The target was a BlaI/MecI/CopY family transcriptional regulator from Bacteroidales.

Target sequence: MKKLTPREEELMQIFWERGPLFVKDIVAGMPDPKPHTNTISTFVRILEEKGFLSHNSFGKSHQYYPIISSDDYQCYTIKGIINKFFNNSFTQMVSTLFKKEDISEEELRELLQKVEEAHKNKE

Starting antibody Fv, numbered sequentially along its heavy (H:) and light (L:) chains: VH: QVQLVESGGGLVKPGGSLRLSCAASGFTFSTYQMTWIRQAPGQGLEWVSYISTYGGTIYYADSVKGRFTISRDNAKNSLFLQMNSLRVEDTAVYYCARDSFPEPFNVWGQGTTVTVSS VL: DIQMTQSPSSLSASVGDRVTITCRASQSIEFYLNWYQQKPGKAPKLLIYAASSLKSGVPSRFSGSGSGTDFTLTISSLQPEDFATYYCQQDYSDNIYTFGQGTRLEIK

A model of the two together, with the target as the first chain:
């Protein structure tokens, strides 16, 4: 999955919240004075090239929609942080946050309970 | 009319504190990321801090980390910069700026002057 | 950090001249490059975003070009009100917004 720039993330958030959109719909939702439609088209085509959007054709117009979910992108981003700063160890990340009191013991117990329930269902 | 107005600048001794405010009007403040940008006398522009729409993401320039705190109150359309342990090199005009896709920093205030000297 | 280097640091030109200011990024920033104009005693204002997109209300004599590491701001026919300092700025990198050092344009 390719990394998004801050501006590309802002545009993807619009799509994740509103679903399929034409470029004109994106521009119409922006405050005055509105940006040039060609500028928005450029950003949208970049997101399609990066594999985040696809489109349906309606004559000469394209209706764009996300093909990577917000959840999948968030998961990818978190995995990148764990790889870079915690040696690909989710346990290292959680232990660090717990030692710094950024995660409570109650939150850890809730997580453990969900994992135990999931494990039992697989048996 | 879209407008940003900074206040709270002044003269302060090294080690002192100031709180800057930025009042927003004419747009839906809660839907925009906000920034502080400063300019020392005779110098270029320096980004200081960033805050996301509801405060979930905050960034600081290395030169101010641990000393400055950005915050916002969306109900009051207000952005703040608490500046502690001020140094002479923090002397600058401080601008607040609205950050929005696709036009970064597309609205600026007129700035408020902070002077740090003995 | 991505460093932005502007050239020249200052220049003088006559009304009607074509003026070119350059900005070089220390690594590729694709097209995520913006230009600002600042007149003495005033806040900066955005001229160009996304390398070449002219902000609404900015005169058409201003244009931007470039991608990757090398970017250019051009004023096709310099006017007296264009006396100002010009800054480039990148918004490619997360959480760090780097400005160039500025180019001071003086009108002869």
């Amino acid at each position: 999955m390719k990394k998004l720039t801050p501006r590309e993330e802002e545009l993807m958030q619009i799509f994740w919240e509103r679903g399929p959109l034409f470029v004109k719909d994106i521009v119409a939702g922006m405050p005055d004075p509105k940006p040039h439609t060609n500028t928005i088209s450029t950003f949208v085509r970049i997101l399609e090239e990066k594999g985040f959007l696809s489109h349906n054709s309606f004559g000469k117009s394209h209706q764009y929609y996300p093909i990577i979910s917000s959840d999948d992108y968030q998961c990818y981003t978190i995995k990148g942080i764990i790889n870079k700063f915690f040696n690909n160890s989710f346990t290292q990340m959680v232990s660090t946050l717990f030692k710094k009191e950024d995660i409570s013991e109650e939150e850890l117990r809730e997580l453990l309970q969900k994992v135990e329930e999931a494990h039992k269902n697989k048996e | 009319q879209v407008q940003l107005v900074e206040s709270g600048g002044g003269l302060v001794k090294p080690g002192g504190s100031l709180r800057l405010s930025c009042a927003a009007s004419g747009f839906t403040f809660s839907t925009y990321q906000m920034t502080w940008i400063r300019q020392a006398p005779g110098q270029g522009l320096e980004w200081v801090s960033y805050i996301s729409t509801y405060g979930g993401t905050i960034y600081y320039a290395d030169s101010v980390k641990g000393r400055f705190t950005i915050s916002r109150d969306n109900a009051k359309n207000s952005l703040f910069l608490q500046m502690n342990s001020l140094r002479v090199e923090d002397t600058a005009v401080y601008y607040c700026a609205r950050d929005s896709f696709p036009e970064p920093f597309n609205v600026w205030g007129q700035g408020t002057t902070v002077t740090v000297s003995s | 950090d991505i460093q932005m280097t502007q050239s020249p640091s200052s220049l003088s030109a006559s009304v009607g001249d074509r003026v070119t200011i350059t900005c070089r990024a220390s690594q590729s920033i694709e097209f995520y490059l913006n230009w600002y104009q600042q007149k003495p005693g005033k806040a900066p204002k955005l001229l160009i975003y996304a390398a070449s997109s002219l902000k609404s209300g900015v005169p058409s004599r201003f244009s931007g070009s470039g991608s990757g590491t090398d970017f250019t701001l051009t004023i096709s026919s310099l006017q007296p009100e264009d006396f100002a300092t010009y800054y480039c700025q990148q918004d490619y990198s997360d959480n760090i917004y780097t400005f160039g050092q500025g180019t001071r344009l003086e009108i002869k």

All structures and binding outcomes here were predicted by computer, not measured.

The first mutant combined L:F31Y in CDR-L1 with L:S53T in CDR-L2, adding a hydroxyl and a methyl group, respectively. The starting design had no reliable placement on the target, so what its residues touched was unknown. The pair was predicted to be deleterious. The mutant could not be placed reliably either, and the start remained the running best.

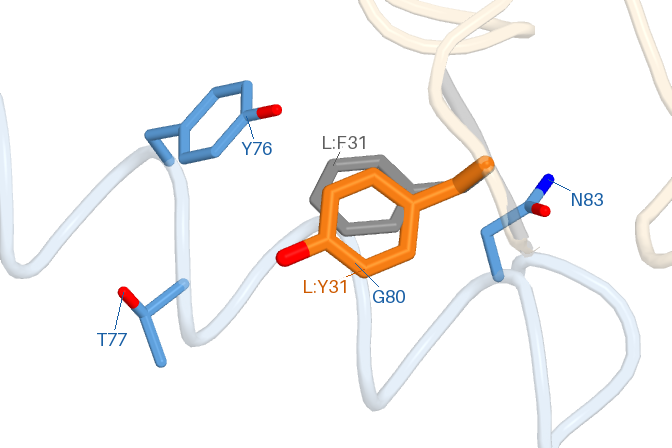
L:F31Y with the old binder laid onto the new pose, showing the old side chain in gray, the new in orange, and target Tyr76, Thr77, Gly80 and Asn83 in blue. Each close-up shows one of several predicted models, with close polar atoms joined by dashes; the description keeps to bonds found in a majority of the models.

Next, H:Q33N shortened an amide side chain in CDR-H1, while L:Y49N replaced a framework aromatic with a small polar residue. Neither original had known partners. Relative to the start, the predicted effect was deleterious. No trustworthy pose emerged to show whether the shorter reach or the missing ring mattered.

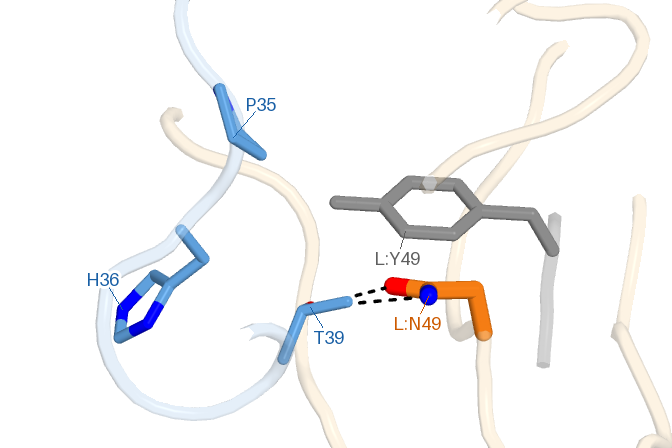
L:Y49N beside target Pro35, His36 and Thr39.

H:P104K in CDR-H3 and L:D94Q in CDR-L3 made the binder more positive at two sites with undefined contacts. This mutant was also predicted to be deleterious, and its pose stayed uncertain. Replacing proline can loosen a loop, but that possibility could not be separated from the change in charge.

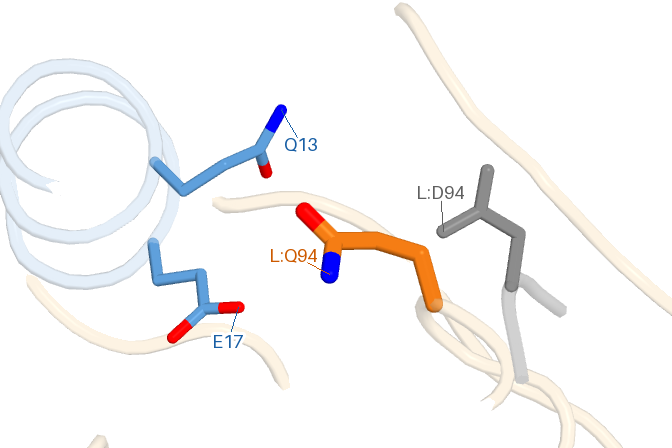
L:D94Q near target Gln13 and Glu17, with the old binder laid onto the new pose.

L:F31Y returned alongside L:D91E, which lengthened an acidic CDR-L3 side chain by one methylene. The old residues' partners were unresolved. Although chemically conservative, the combination came out as deleterious in the prediction, with no dependable contacts to explain why.

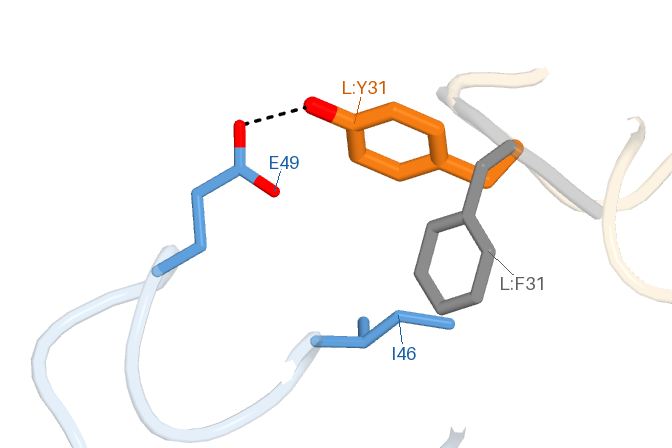
L:F31Y near target Ile46 and Glu49, with the old binder superimposed on the new pose.

The next mutant removed two tyrosines whose contacts were unknown, through L:Y49N in the framework and L:Y92I in CDR-L3. It was predicted to be deleterious and had no settled pose. Both mutants carrying L:Y49N had now fallen behind the start, which suggested a use for that ring, although neither tested it alone.

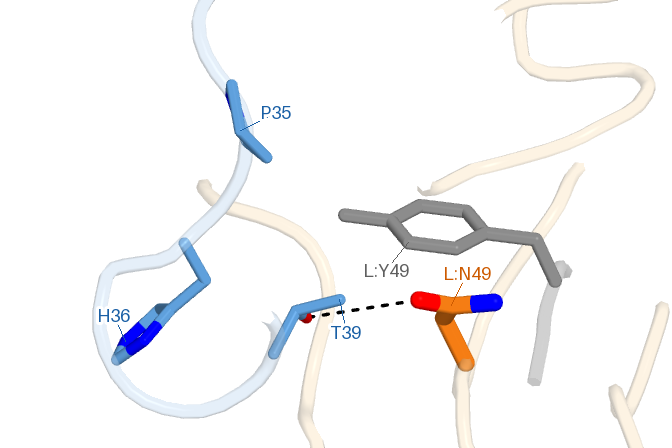
L:Y49N with target Pro35, His36 and Thr39.

H:F101Y added a hydroxyl to a CDR-H3 ring, and L:S93I put a branched hydrocarbon in CDR-L3. Neither starting residue could be assigned a target contact. The prediction was again deleterious, and the placement doubtful. Burying a hydroxyl or exposing an isoleucine can be costly, but either explanation was conjecture here.

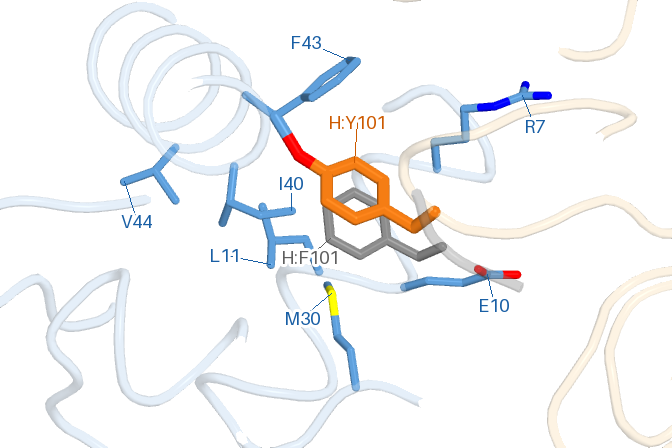
H:F101Y among target Arg7, Glu10, Leu11, Met30, Ile40, Phe43 and Val44.

L:Y92R and L:S93T changed adjacent CDR-L3 residues of undetermined role, introducing a positive charge and a branched side chain. Together they were predicted to be deleterious. The complex remained too uncertain to offer a structural reason.

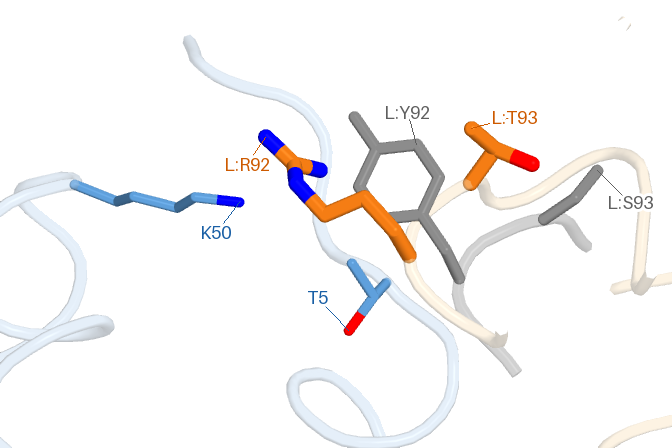
L:Y92R and L:S93T with target Thr5 and Lys50.

In the heavy chain, H:Q33H exchanged an amide for an imidazole, and H:P102V removed a CDR-H3 proline. What the originals touched was unclear. A deleterious effect was predicted, still without a credible pose. The loop may have benefited from proline's rigidity, though the histidine could equally have been responsible.

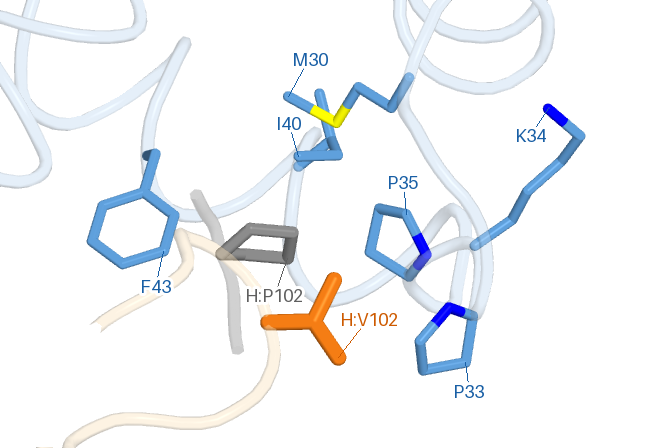
H:P102V near target Met30, Pro33, Lys34, Pro35, Ile40 and Phe43.

L:Y32L in CDR-L1 and L:Y49H in the framework each put a smaller residue in place of a tyrosine with no established partners. This pair was predicted to be deleterious too. Lost aromatic surface was a plausible cause, but there were no reliable contacts to support it.

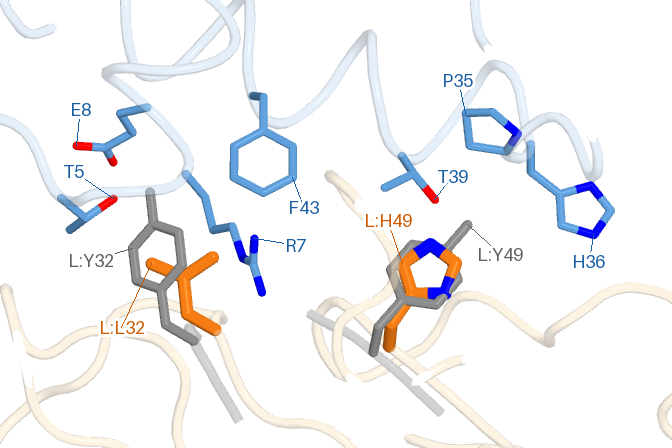
L:Y32L and L:Y49H with target Thr5, Arg7, Glu8, Pro35, His36, Thr39 and Phe43.

H:T53P constrained the CDR-H2 backbone, while H:S100Y placed a large ring in CDR-H3, again at positions with unresolved contacts. The computed outcome was deleterious. The uncertain pose left it unexplained, and the start was still the running best.

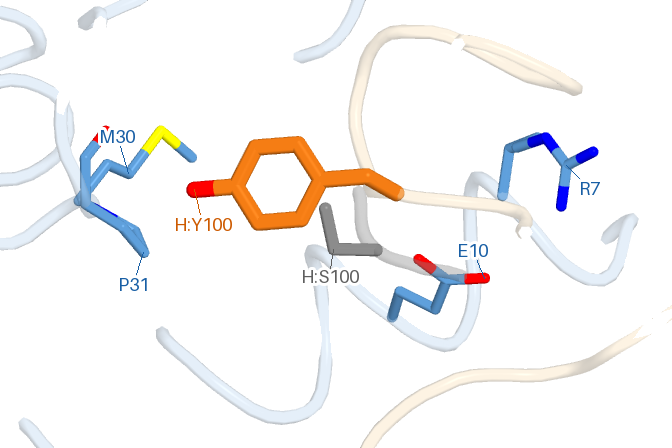
H:S100Y beside target Arg7, Glu10, Met30 and Pro31.

Another mutant paired H:S100R in CDR-H3 with L:K55Y in CDR-L2, adding a positive charge to one loop and removing one from the other. Neither old residue had identifiable partners. The pair was predicted to be strongly beneficial and became the running best.

The binder now had a defined pose. H:Arg100 lay against target Pro31, while L:Tyr55 made no consistent target contact. Arginine's long side chain may have supplied the reach to meet the proline ring, with a charge suited to a region containing target Glu10 and Asp32. Removing the lysine could also have helped indirectly, so neither mutation could take sole credit.

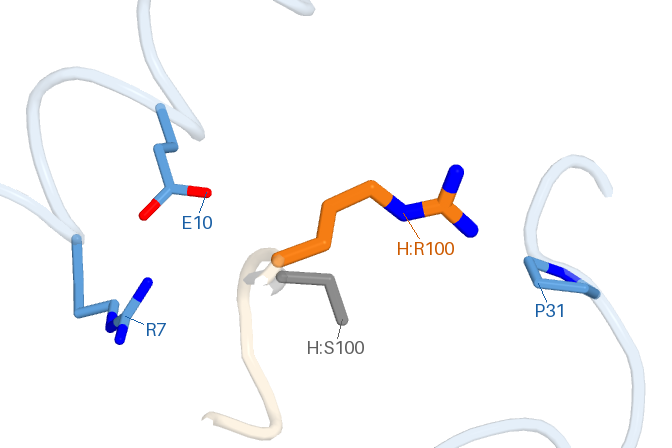
H:S100R beside target Arg7, Glu10 and Pro31.

On that background came H:E103Q in CDR-H3, with L:S93D and L:D94F in CDR-L3. H:Glu103 had only grazed target Pro33 and Pro35, L:Ser93 had brushed target Pro6, and L:Asp94 had formed a salt bridge with target Lys3. The combination was predicted to be beneficial, and all three mutations were carried forward.

H:Gln103 now rested on target Pro35, and L:Phe94 packed against target Pro6 and Arg7, while L:Asp93 had no lasting contact. Elsewhere, L:Tyr49 gained packing with target Pro35, and L:Tyr55 with target Pro33. A neutral amide and an aromatic ring probably suited these proline surfaces better than carboxylates did, and the added packing may have outweighed the lost salt bridge.

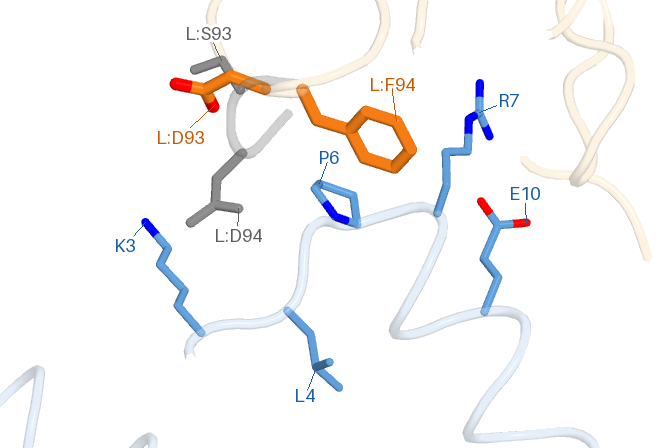
L:D94F and L:S93D with target Lys3, Leu4, Pro6, Arg7 and Glu10.

L:D91N and L:Y92H altered the same light-chain loop. L:Asp91 had both packed against target Arg7 and formed a salt bridge with it, and L:Tyr92 had leaned on target Thr5. The predicted effect was strongly deleterious, so the running best stood.

L:His92 kept the Thr5 contact, but L:Asn91 only skimmed Arg7. H:Phe101 also lost its packing with target Glu10, Met30 and Ile40, although H:Pro102 picked up target Thr39. Asparagine is about the size of aspartate but uncharged, so the likeliest reading was that the salt bridge had helped seat the wider interface. A contribution from the histidine could not be excluded.

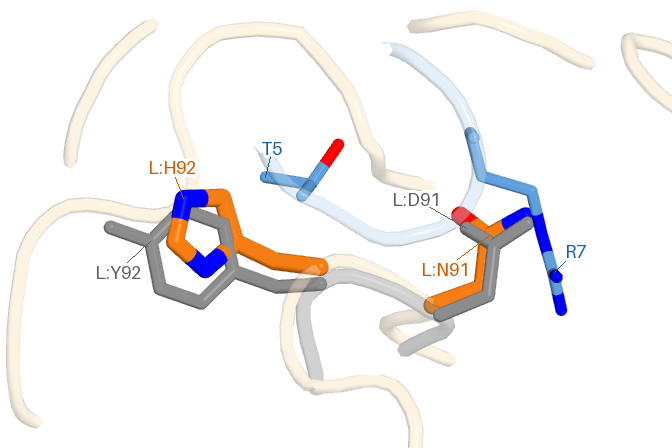
L:Y92H and L:D91N beside target Thr5 and Arg7.

L:Y32F was then tried with L:Y92N. In CDR-L1, L:Tyr32 had packed against target Thr5, Arg7, Glu8 and Phe43 and hydrogen-bonded to Glu8, while L:Tyr92 also contacted Thr5. This mutant was predicted to be strongly deleterious and was dropped.

Lacking the hydroxyl, L:Phe32 lost the hydrogen bond and the Thr5 contact but kept its other packing. L:Asn92 scarcely reached Thr5. The backbone hydrogen bond from L:Leu54 to target His36 disappeared, as did the packing of L:Phe94 on Arg7, while L:Glu30 gained a salt bridge to target Lys50. The hydroxyl may have helped orient the light chain, though its removal was not tested alone.

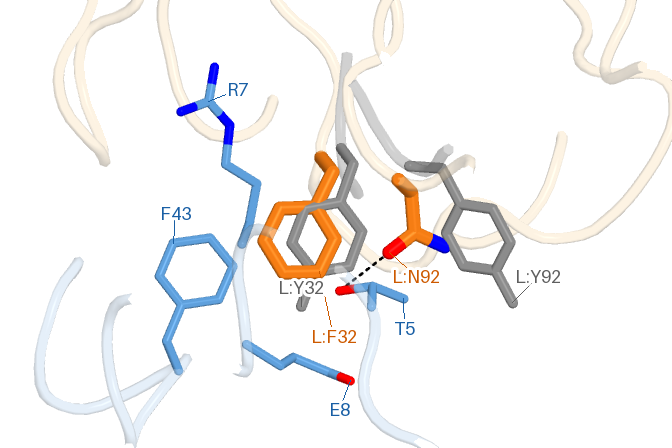
L:Y32F and L:Y92N with target Thr5, Arg7, Glu8 and Phe43.

H:Y54G in CDR-H2 was combined with L:Y92I. H:Tyr54 had made no persistent target contact, whereas L:Tyr92 had sat against target Thr5. Predicted to be beneficial, this mutant became the running best.

H:Gly54 had no steady partner either, and L:Ile92 only grazed target Thr5 and Pro6. Packing was also lost between H:Pro102 and target Ile40, and between L:Ala50 and target Phe43, so the contacts did not explain the gain. L:Y92I had earlier been part of a losing pair, a reminder that a mutation is hard to judge apart from its companion and background.

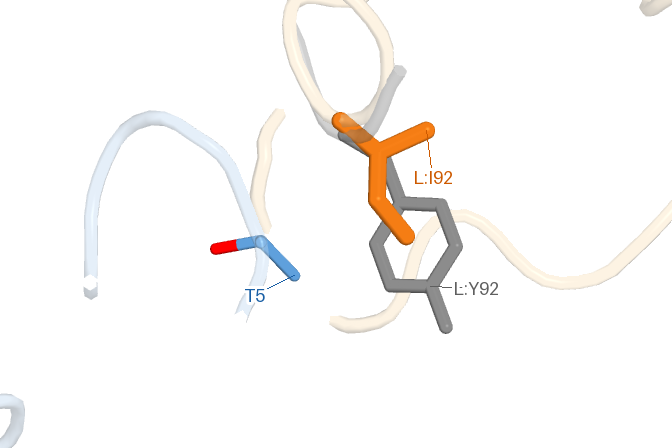
L:Y92I beside target Thr5.

That mutant was the overall best, with a confidently modelled interface and far better predicted binding than the start. It carried H:Y54G, H:S100R, H:E103Q, L:K55Y, L:Y92I, L:S93D and L:D94F.

Final sequence: VH: QVQLVESGGGLVKPGGSLRLSCAASGFTFSTYQMTWIRQAPGQGLEWVSYISTGGGTIYYADSVKGRFTISRDNAKNSLFLQMNSLRVEDTAVYYCARDRFPQPFNVWGQGTTVTVSS VL: DIQMTQSPSSLSASVGDRVTITCRASQSIEFYLNWYQQKPGKAPKLLIYAASSLYSGVPSRFSGSGSGTDFTLTISSLQPEDFATYYCQQDIDFNIYTFGQGTRLEIK

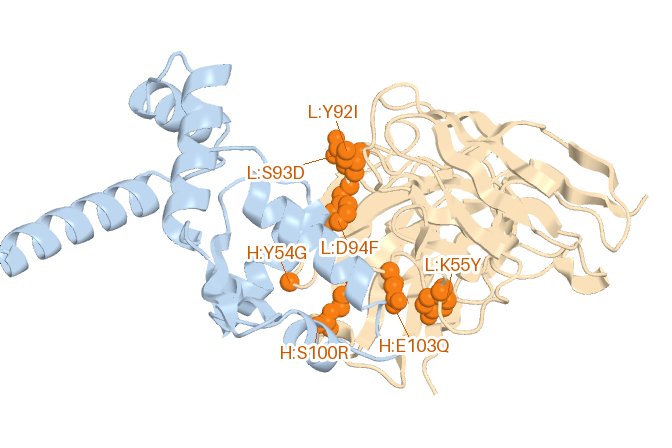
The final complex, with the target in pale blue, the binder in pale orange and the side chains that differ from the start as orange spheres.

At the target's first helix, the predictions favored specific polar partners: acids at L:Asp91 and H:Asp99 to pair with target Arg7, a hydroxyl-bearing ring at L:Tyr32 to hydrogen-bond with target Thr5 and Glu8, and an amide at H:Gln33 for target Glu10. Aromatic rings supplied much of the packing. H:Phe101 met target Arg7, Glu10, Leu11, Met30, Ile40 and Phe43, L:Phe31 covered target Thr42, Phe43 and Ile46, and L:Phe94 lay on target Pro6 and Arg7.

Along the target's proline-rich loop, the predictions favored rings and long side chains: H:Arg100 on Pro31, L:Tyr55 on Pro33, and H:Pro102, H:Gln103 and L:Tyr49 on Pro35. Hydrogen bonds from L:Tyr49 and L:Leu54 to target His36, and from L:Ser53 to target Thr39, completed that edge.

Because mutations always came in groups, lessons about single positions remained inferences. Tyrosine appeared dispensable at H:54 and L:92. The changes the predictions argued most strongly against were neutralizing L:Asp91 and removing the hydroxyl of L:Tyr32, with weaker evidence against shrinking L:Tyr49.